Client: The target is a peptidase S24/S26A/S26B/S26C domain-containing protein from Aquitalea: MTPVRLSSNSAIRIPLTADPVRAGFPSPAADYMQEQIDLNSLLTDDPNTTFLMRAGNDAIRDIVKDDFIVIDKARTPSHGSLIVAEWDGSFVLRRLHNRMGVTLLLADNPGYPTIEVPEDGLLVWGVVAGVVRKL

The starting binder is a nanobody: EVQLLESGGGEVQPGGSLRLSCAASGFTLSDYSTHWYRQAPGKQREWVSTIGRSGTKLYAESVKGRFTISRDNAKNTLYLQMSSLRAEDTAVYYCARSSKNPDEPAVWGQGTLVTVKP

Predicted structure:
């Protein structure tokens, strides 16, 4: 699994509807005020520091195998951040717990290890900024 | 051929102890993250313990302080020393070796049953 840099050369703009989708039947007279967005701008502030990686498993709730994970290498990780870390020679996707001098890499799924690391031994590759799933 | 073979399961009283062994063949145990997992009837398989390539030991919160993972590189064998056993520890215990990614168990043993009698 290899990170891929987000391309800065794409300028495809897609209309964004003014209102969220609601339960029930929409009004037929709804005003469709739209702004146009570039998907790259939705996903990142700076494509030069933004990467995509496929999720390899379901260690984190609401992320499944083959989801695209948007990773920002310029973002500073903090307690509660979802991160890609290096542990035991490979990337792992975990939630950072960093409190009271204890550093843990937590999985939501009990099928995956909780990794305890020394604070100065934490190797964060990048902070997860988003998830994209194509149905 | 890469294989893992567990042994040491059995019946035990609450508060008792067992030592599980996992003999590895076809690869060097210390080149990989290796793990113990367990699966109780009707439950999802859950992670129990890991020893990383560097020897770092990790434990699930439910077993911390009661279970000890170790490996003997000369015998190419992974161990799980279990003590202060409880009824909720009843499960089939599996050893596993990861691929290069520690979250990708790729080789599994057949399992050994541990029963803690009520």
């Amino acid at each position: 699994m290899t990170p891929v840099r987000l391309s800065s050369n794409s300028a495809i703009r897609i209309p964004l509807t003014a209102d969220p989708v609601r339960a029930g039947f929409p009004s037929p007279a709804a005003d469709y005020m739209q702004e146009q967005i570039d998907l790259n701008s939705l996903l990142t502030d700076d494509p030069n520091t933004t990467f995509l990686m496929r999720a390899g498993n379901d260690a984190i709730r609401d992320i499944v195998k083959d989801d695209f994970i948007v990773i920002d290498k310029a973002r500073t990780p903090s307690h509660g951040s979802l991160i890609v870390a290096e542990w035991d020679g490979s990337f792992v996707l975990r939630r950072l717990h960093n409190r009271m001098g204890v550093t843990l890499l937590l999985a939501d799924n009990p099928g995956y290890p909780t990794i305890e690391v020394p604070e100065d031994g934490l190797l964060v590759w990048g902070v997860v900024a988003g998830v994209v799933r194509k149905l | 051929e890469v294989q893992l073979l567990e042994s040491g399961g059995g019946e035990v009283q609450p508060g008792g102890s067992l030592r599980l062994s996992c003999a590895a063949s076809g690869f060097t145990l210390s080149d990989y993250s290796t793990h113990w997992y367990r699966q109780a009837p009707g439950k999802q398989r859950e992670w129990v313990s890991t020893i990383g390539r560097s020897g770092t030991k990790l434990y699930a919160e439910s077993v911390k302080g009661r279970f000890t993972i170790s490996r003997d590189n000369a015998k190419n064998t992974l161990y799980l020393q279990m003590s202060s056993l409880r009824a909720e520890d009843t499960a089939v215990y599996y050893c596993a070796r990861s691929s290069k990614n520690p979250d990708e168990p790729a080789v599994w043993g057949q399992g050994t049953l541990v029963t803690v009698k009520p």

Where does it sit?

Consultant: On target strands and loops around Trp87 to Arg94 and Asn109 to Glu116, using all three CDR loops and some framework. Numbering is sequential along each chain. Every structure and binding outcome here is computed, and none is measured.

Client: Does the candidate T50I+N101Y+D103W make the binder less effective?

Consultant: Yes, far less, in the prediction. In the starting design, our reference, binder Asp103 forms a salt bridge with target Arg94, Asn101 hydrogen-bonds to target Phe91's backbone, and Thr50 grazes target Trp87. The candidate has no reliable placement, perhaps because bulky aromatics disrupt those polar CDR3 contacts.

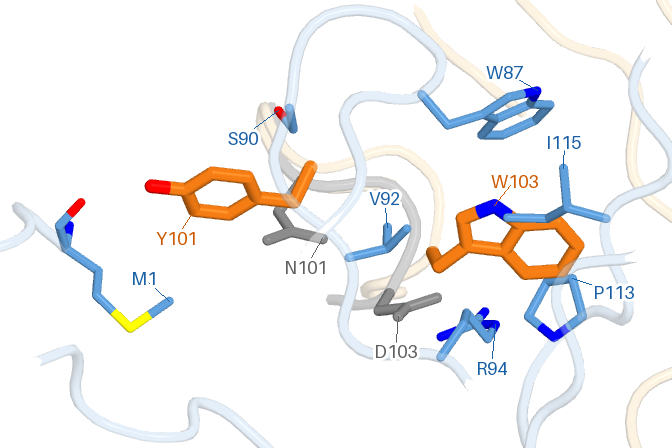
D103W and N101Y overlaid on the reference pose near target Ser90 and Arg94, with old side chains gray, new ones orange and target residues blue. The close-ups each come from a single predicted structure, whose polar contacts are dashed; some don't hold up in repeat predictions, and the text doesn't count them.

Client: What does R53H+K100H+P102G do to affinity?

Consultant: It sharply reduces predicted affinity, leaving the pose uncertain. Binder Arg53 pairs with target Asp88, Lys100's backbone bonds to target Ser90, and Pro102 rests against target Trp87 and Val92. Histidine is mostly uncharged and glycine is flexible, so both attraction and loop shape may suffer.

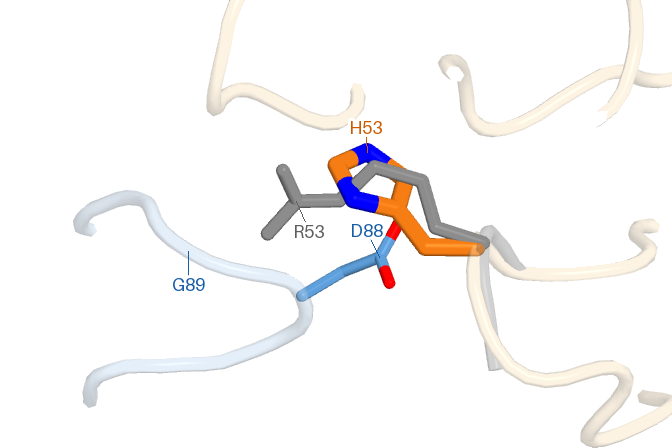
R53H overlaid on the reference pose beside target Asp88 and Gly89.

Client: What's the binding outcome of S99T?

Consultant: A predicted improvement, so it becomes the reference. Neither side chain at this CDR3 position holds a target contact, and binder Pro102 stops touching target Val92. The contacts don't explain the gain.

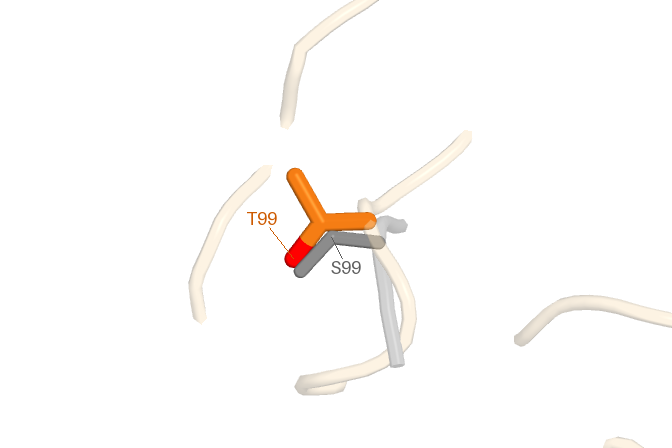
S99T, with no target residue close enough to draw.

Client: If we introduce S33H+P102V+E104D, should we expect improvement?

Consultant: Yes, improvement is expected, and all three substitutions join the reference. In CDR1, Ser33 hydrogen-bonds to target Asp88; His33 lies against it, bonds to its backbone and also bonds to target Ser90. Binder Val102 keeps proline's contact with target Trp87 and adds packing and a backbone hydrogen bond to target Ser90, plausibly using the amide hydrogen proline lacks. Binder position 104 has no lasting contact either way.

Elsewhere, binder Ser54 gains bonds to target Asp88 and binder Glu46 meets target Pro110, while the binder loses Arg53's salt bridge and Lys100's bond. No single substitution can take the credit.

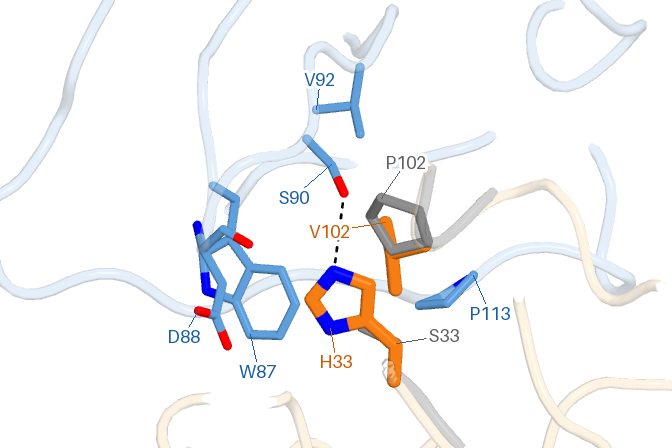
P102V and S33H near target Trp87, Asp88 and Ser90.

Client: Does L58T+N101D+D103T weaken binding?

Consultant: Yes, predicted binding is far weaker. In CDR2, Leu58 packs against target Trp87 and Ile115, whereas Thr58 bonds to target Thr114's backbone. Binder Asp101 loses the bond to target Phe91, and Thr103 trades the salt bridge for contact with target Trp87 and Val92. The new contacts apparently cannot replace the old.

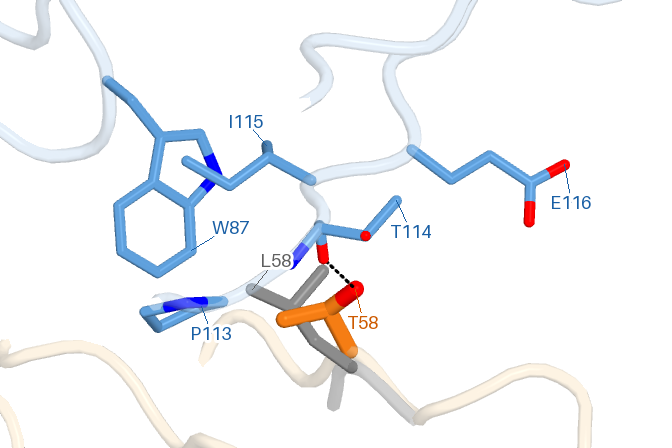
L58T near target Trp87, Thr114 and Ile115.

Client: How does T50S+R53S+N101S affect affinity?

Consultant: Computed affinity falls steeply, and no dependable pose emerges. Binder Thr50 contributes little contact, but Arg53 and Asn101 reach the target backbone at Asp88 and Phe91. Serine may be too short to span those gaps.

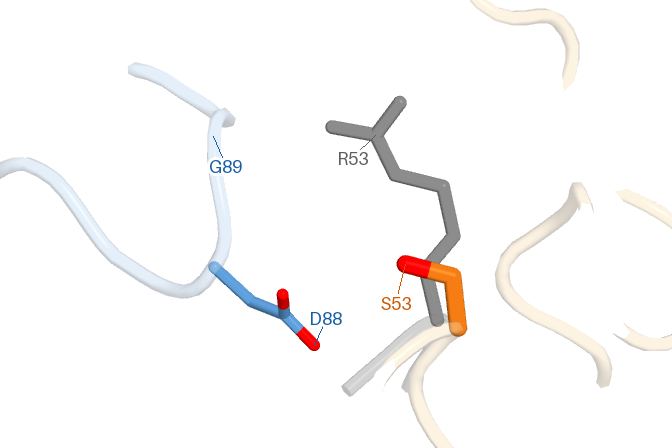
R53S superimposed on the reference pose near target Asp88 and Gly89.

Client: What comes of R53P+N101H+D103S?

Consultant: A large predicted reduction, with the placement unresolved. Proline cannot donate a backbone hydrogen bond, which may matter where binder Arg53 meets target Asp88. Binder His101 alters the partner of target Phe91, and Ser103 offers no charge to target Arg94. Any of these could contribute.

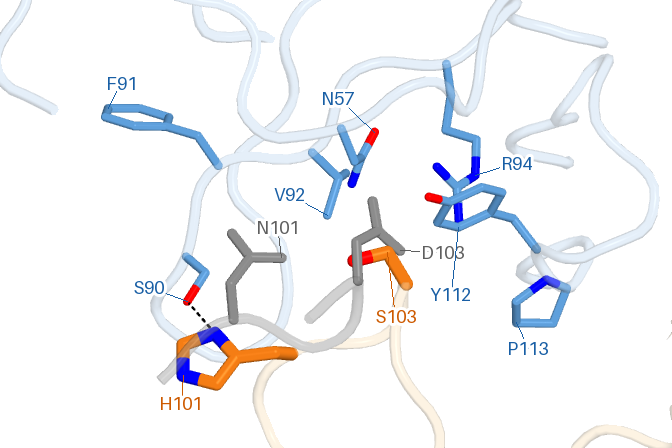
D103S and N101H near target Phe91, Arg94 and Tyr112.

Client: Should T50I+L58N+N101D improve the binder?

Consultant: No, expect a large decline. Binder Ile50 only brushes target Trp87, much as threonine does. Polar Asn58 gives up leucine's hydrophobic packing, and Asp101 loses the bond to target Phe91, possibly because aspartate lacks asparagine's hydrogen-bond donor. Binder Arg53 regains its salt bridge, but that is not enough.

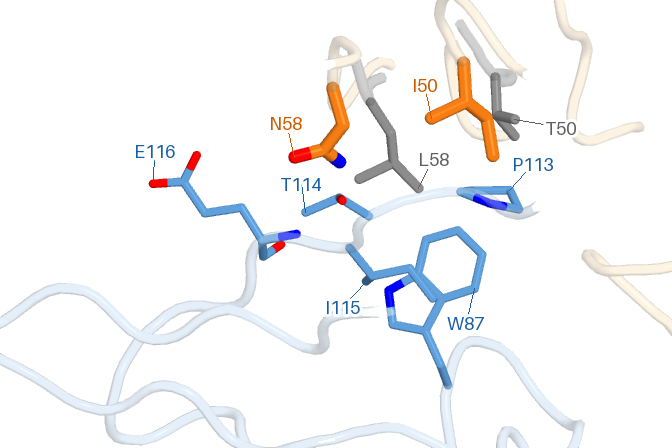
L58N and T50I near target Trp87, Pro113 and Ile115.

Client: Is the binder less effective with R53G+S54Q+N101S?

Consultant: Yes, it is modelled as much less effective and finds no convincing pose. Binder Arg53 and Ser54 both hydrogen-bond to target Asp88, and flexible glycine beside a longer glutamine may unsettle that grip. Binder Ser101 may also fall short of target Phe91.

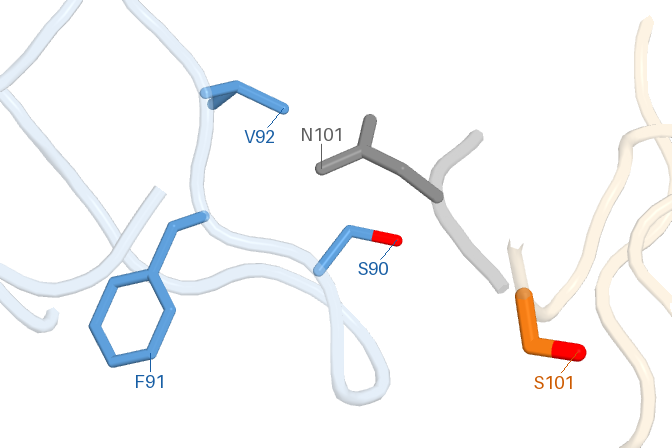
N101S overlaid on the reference pose near target Ser90, Phe91 and Val92.

Client: What happens to affinity with H33Y+R53H+V102L?

Consultant: It is predicted to drop sharply. Binder Tyr33 adds packing against target Trp87, and Leu102 extends to target Val92, Pro113 and Ile115. However, binder positions 53 and 54 each lose a hydrogen bond to target Asp88. That polar network may matter more than extra hydrophobic contact.

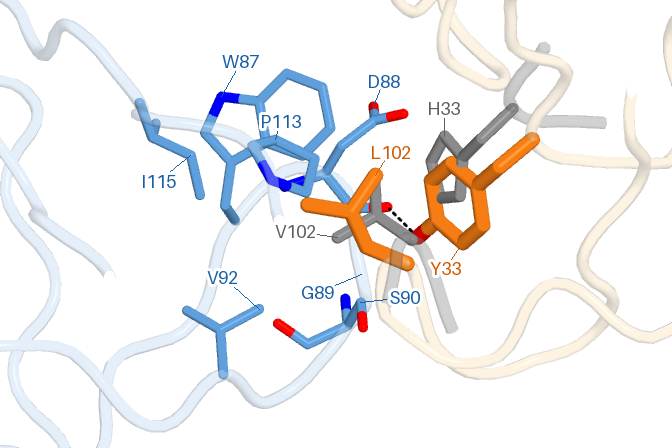
V102L and H33Y near target Trp87, Asp88, Ser90 and Val92.

Client: What's the outcome for G52N+L58E+D103W?

Consultant: A large reduction in computed binding, without a trustworthy pose. Binder Gly52 skims target Trp87 and Asp88, where asparagine may not fit. Binder Glu58 brings charge to a hydrophobic patch, and Trp103 removes the acid facing target Arg94. Their effects cannot be separated.

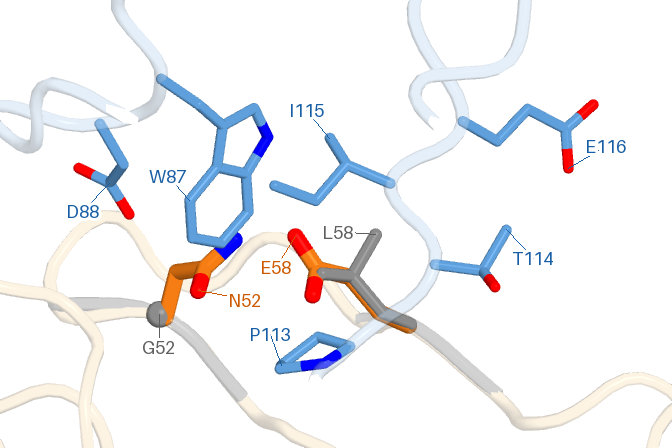
L58E and G52N placed on the reference pose near target Trp87, Asp88 and Ile115.

Client: Would we expect S54Y to help?

Consultant: No, expect a decline. Binder Ser54 bonds to target Asp88 through both backbone and side chain, while tyrosine merely leans against it. This lone substitution suggests that the carboxylate favors a small hydroxyl side chain over a ring.

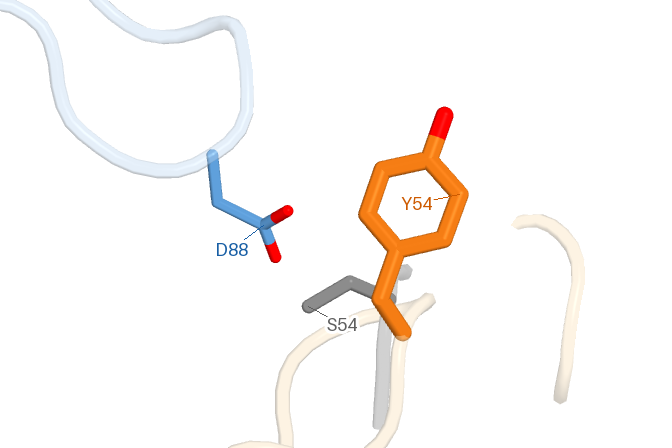
S54Y beside target Asp88.

Client: Does S54N+L58I+D103S make binding less effective?

Consultant: Yes, much less by prediction, and the pose is unclear. Binder Ser103 cannot form the salt bridge, and Asn54 replaces the hydroxyl that meets target Asp88. Binder Ile58 stays hydrophobic but branches differently; its own effect is unknown.

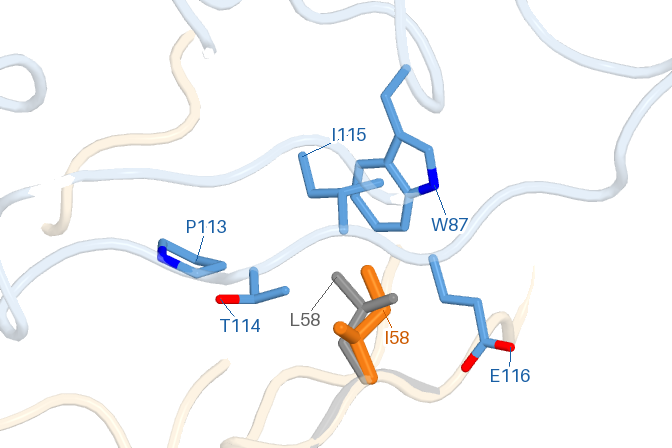
L58I overlaid on the reference pose near target Trp87 and Ile115.

Client: What does K57T do to affinity?

Consultant: It leaves predicted affinity about the same. Neither lysine nor threonine at this CDR2 position consistently touches the target, which probably explains the tolerance. The reference keeps Lys57.

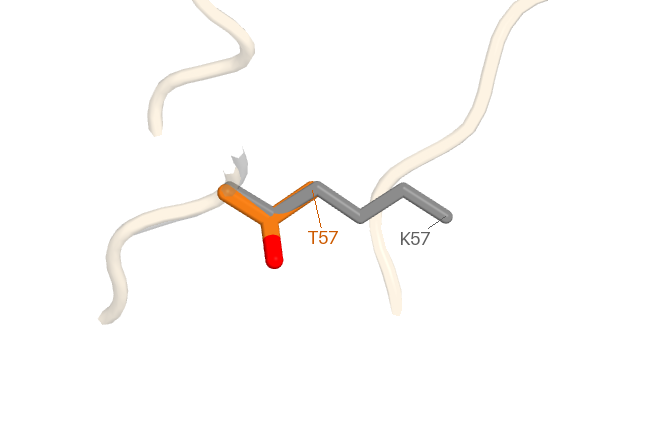
K57T, with no target residue near enough to show.

Client: What's the binding outcome of R53S+K100R+N101F?

Consultant: A steep predicted reduction, with no well-defined pose. Binder Lys100 only grazes target Ser90, and arginine preserves its charge. Likelier causes are Ser53's shorter reach toward target Asp88 and Phe101's lack of a polar group for target Phe91's backbone.

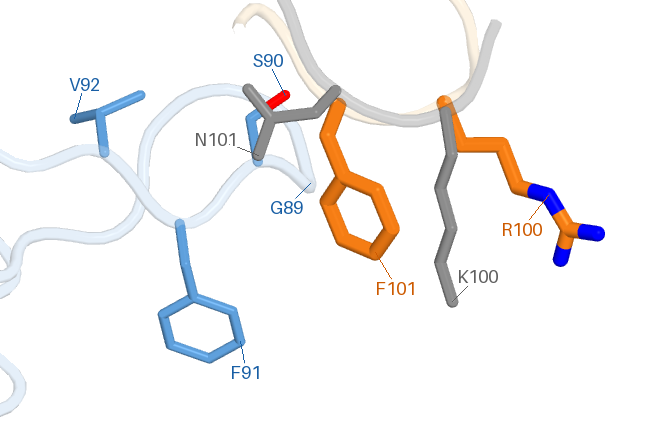
N101F and K100R superimposed on the reference pose near target Ser90 and Phe91.

Client: If we introduce D103Q, should the binder improve?

Consultant: No, expect a large decline. Binder Asp103 pairs with target Arg94 and rests against target Tyr112. Glutamine is polar but neutral and longer, and this substitution alone leaves the binder without a reliable placement. Aspartate's charge, its compact fit or both appear important.

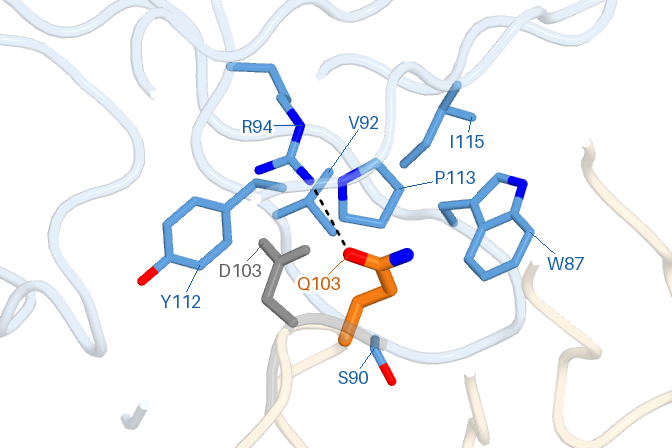
D103Q near target Arg94 and Tyr112.

Client: Which design is best overall?

Consultant: The reference carrying S33H+S99T+P102V+E104D, with a confidently modelled interface and far better predicted binding than the start: EVQLLESGGGEVQPGGSLRLSCAASGFTLSDYHTHWYRQAPGKQREWVSTIGRSGTKLYAESVKGRFTISRDNAKNTLYLQMSSLRAEDTAVYYCARSTKNVDDPAVWGQGTLVTVKP

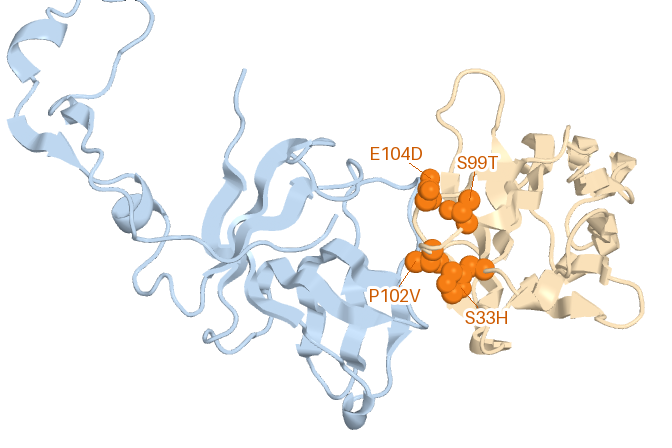
The final complex, with the target pale blue, the binder pale orange and the substituted side chains as orange spheres.

Client: What does this target want from a binder?

Consultant: The predictions favor a short acid at binder position 103 for target Arg94 and a small hydroxyl at 54 for target Asp88; single substitutions support both. Combined substitutions point less directly to binder His33 and Arg53 around target Asp88, binder Asn101 for target Phe91's backbone, and hydrophobic binder Leu58 and Val102 against target Trp87. Binder Thr99 is favored without steady contact. Framework Trp47 lies along target Pro110 to Thr114, though no candidate tests it.

The predictions argue against neutralizing binder position 103, putting a ring at 54, making 58 polar, or trading the hydrogen bonds to target Asp88 and Phe91 for more packing.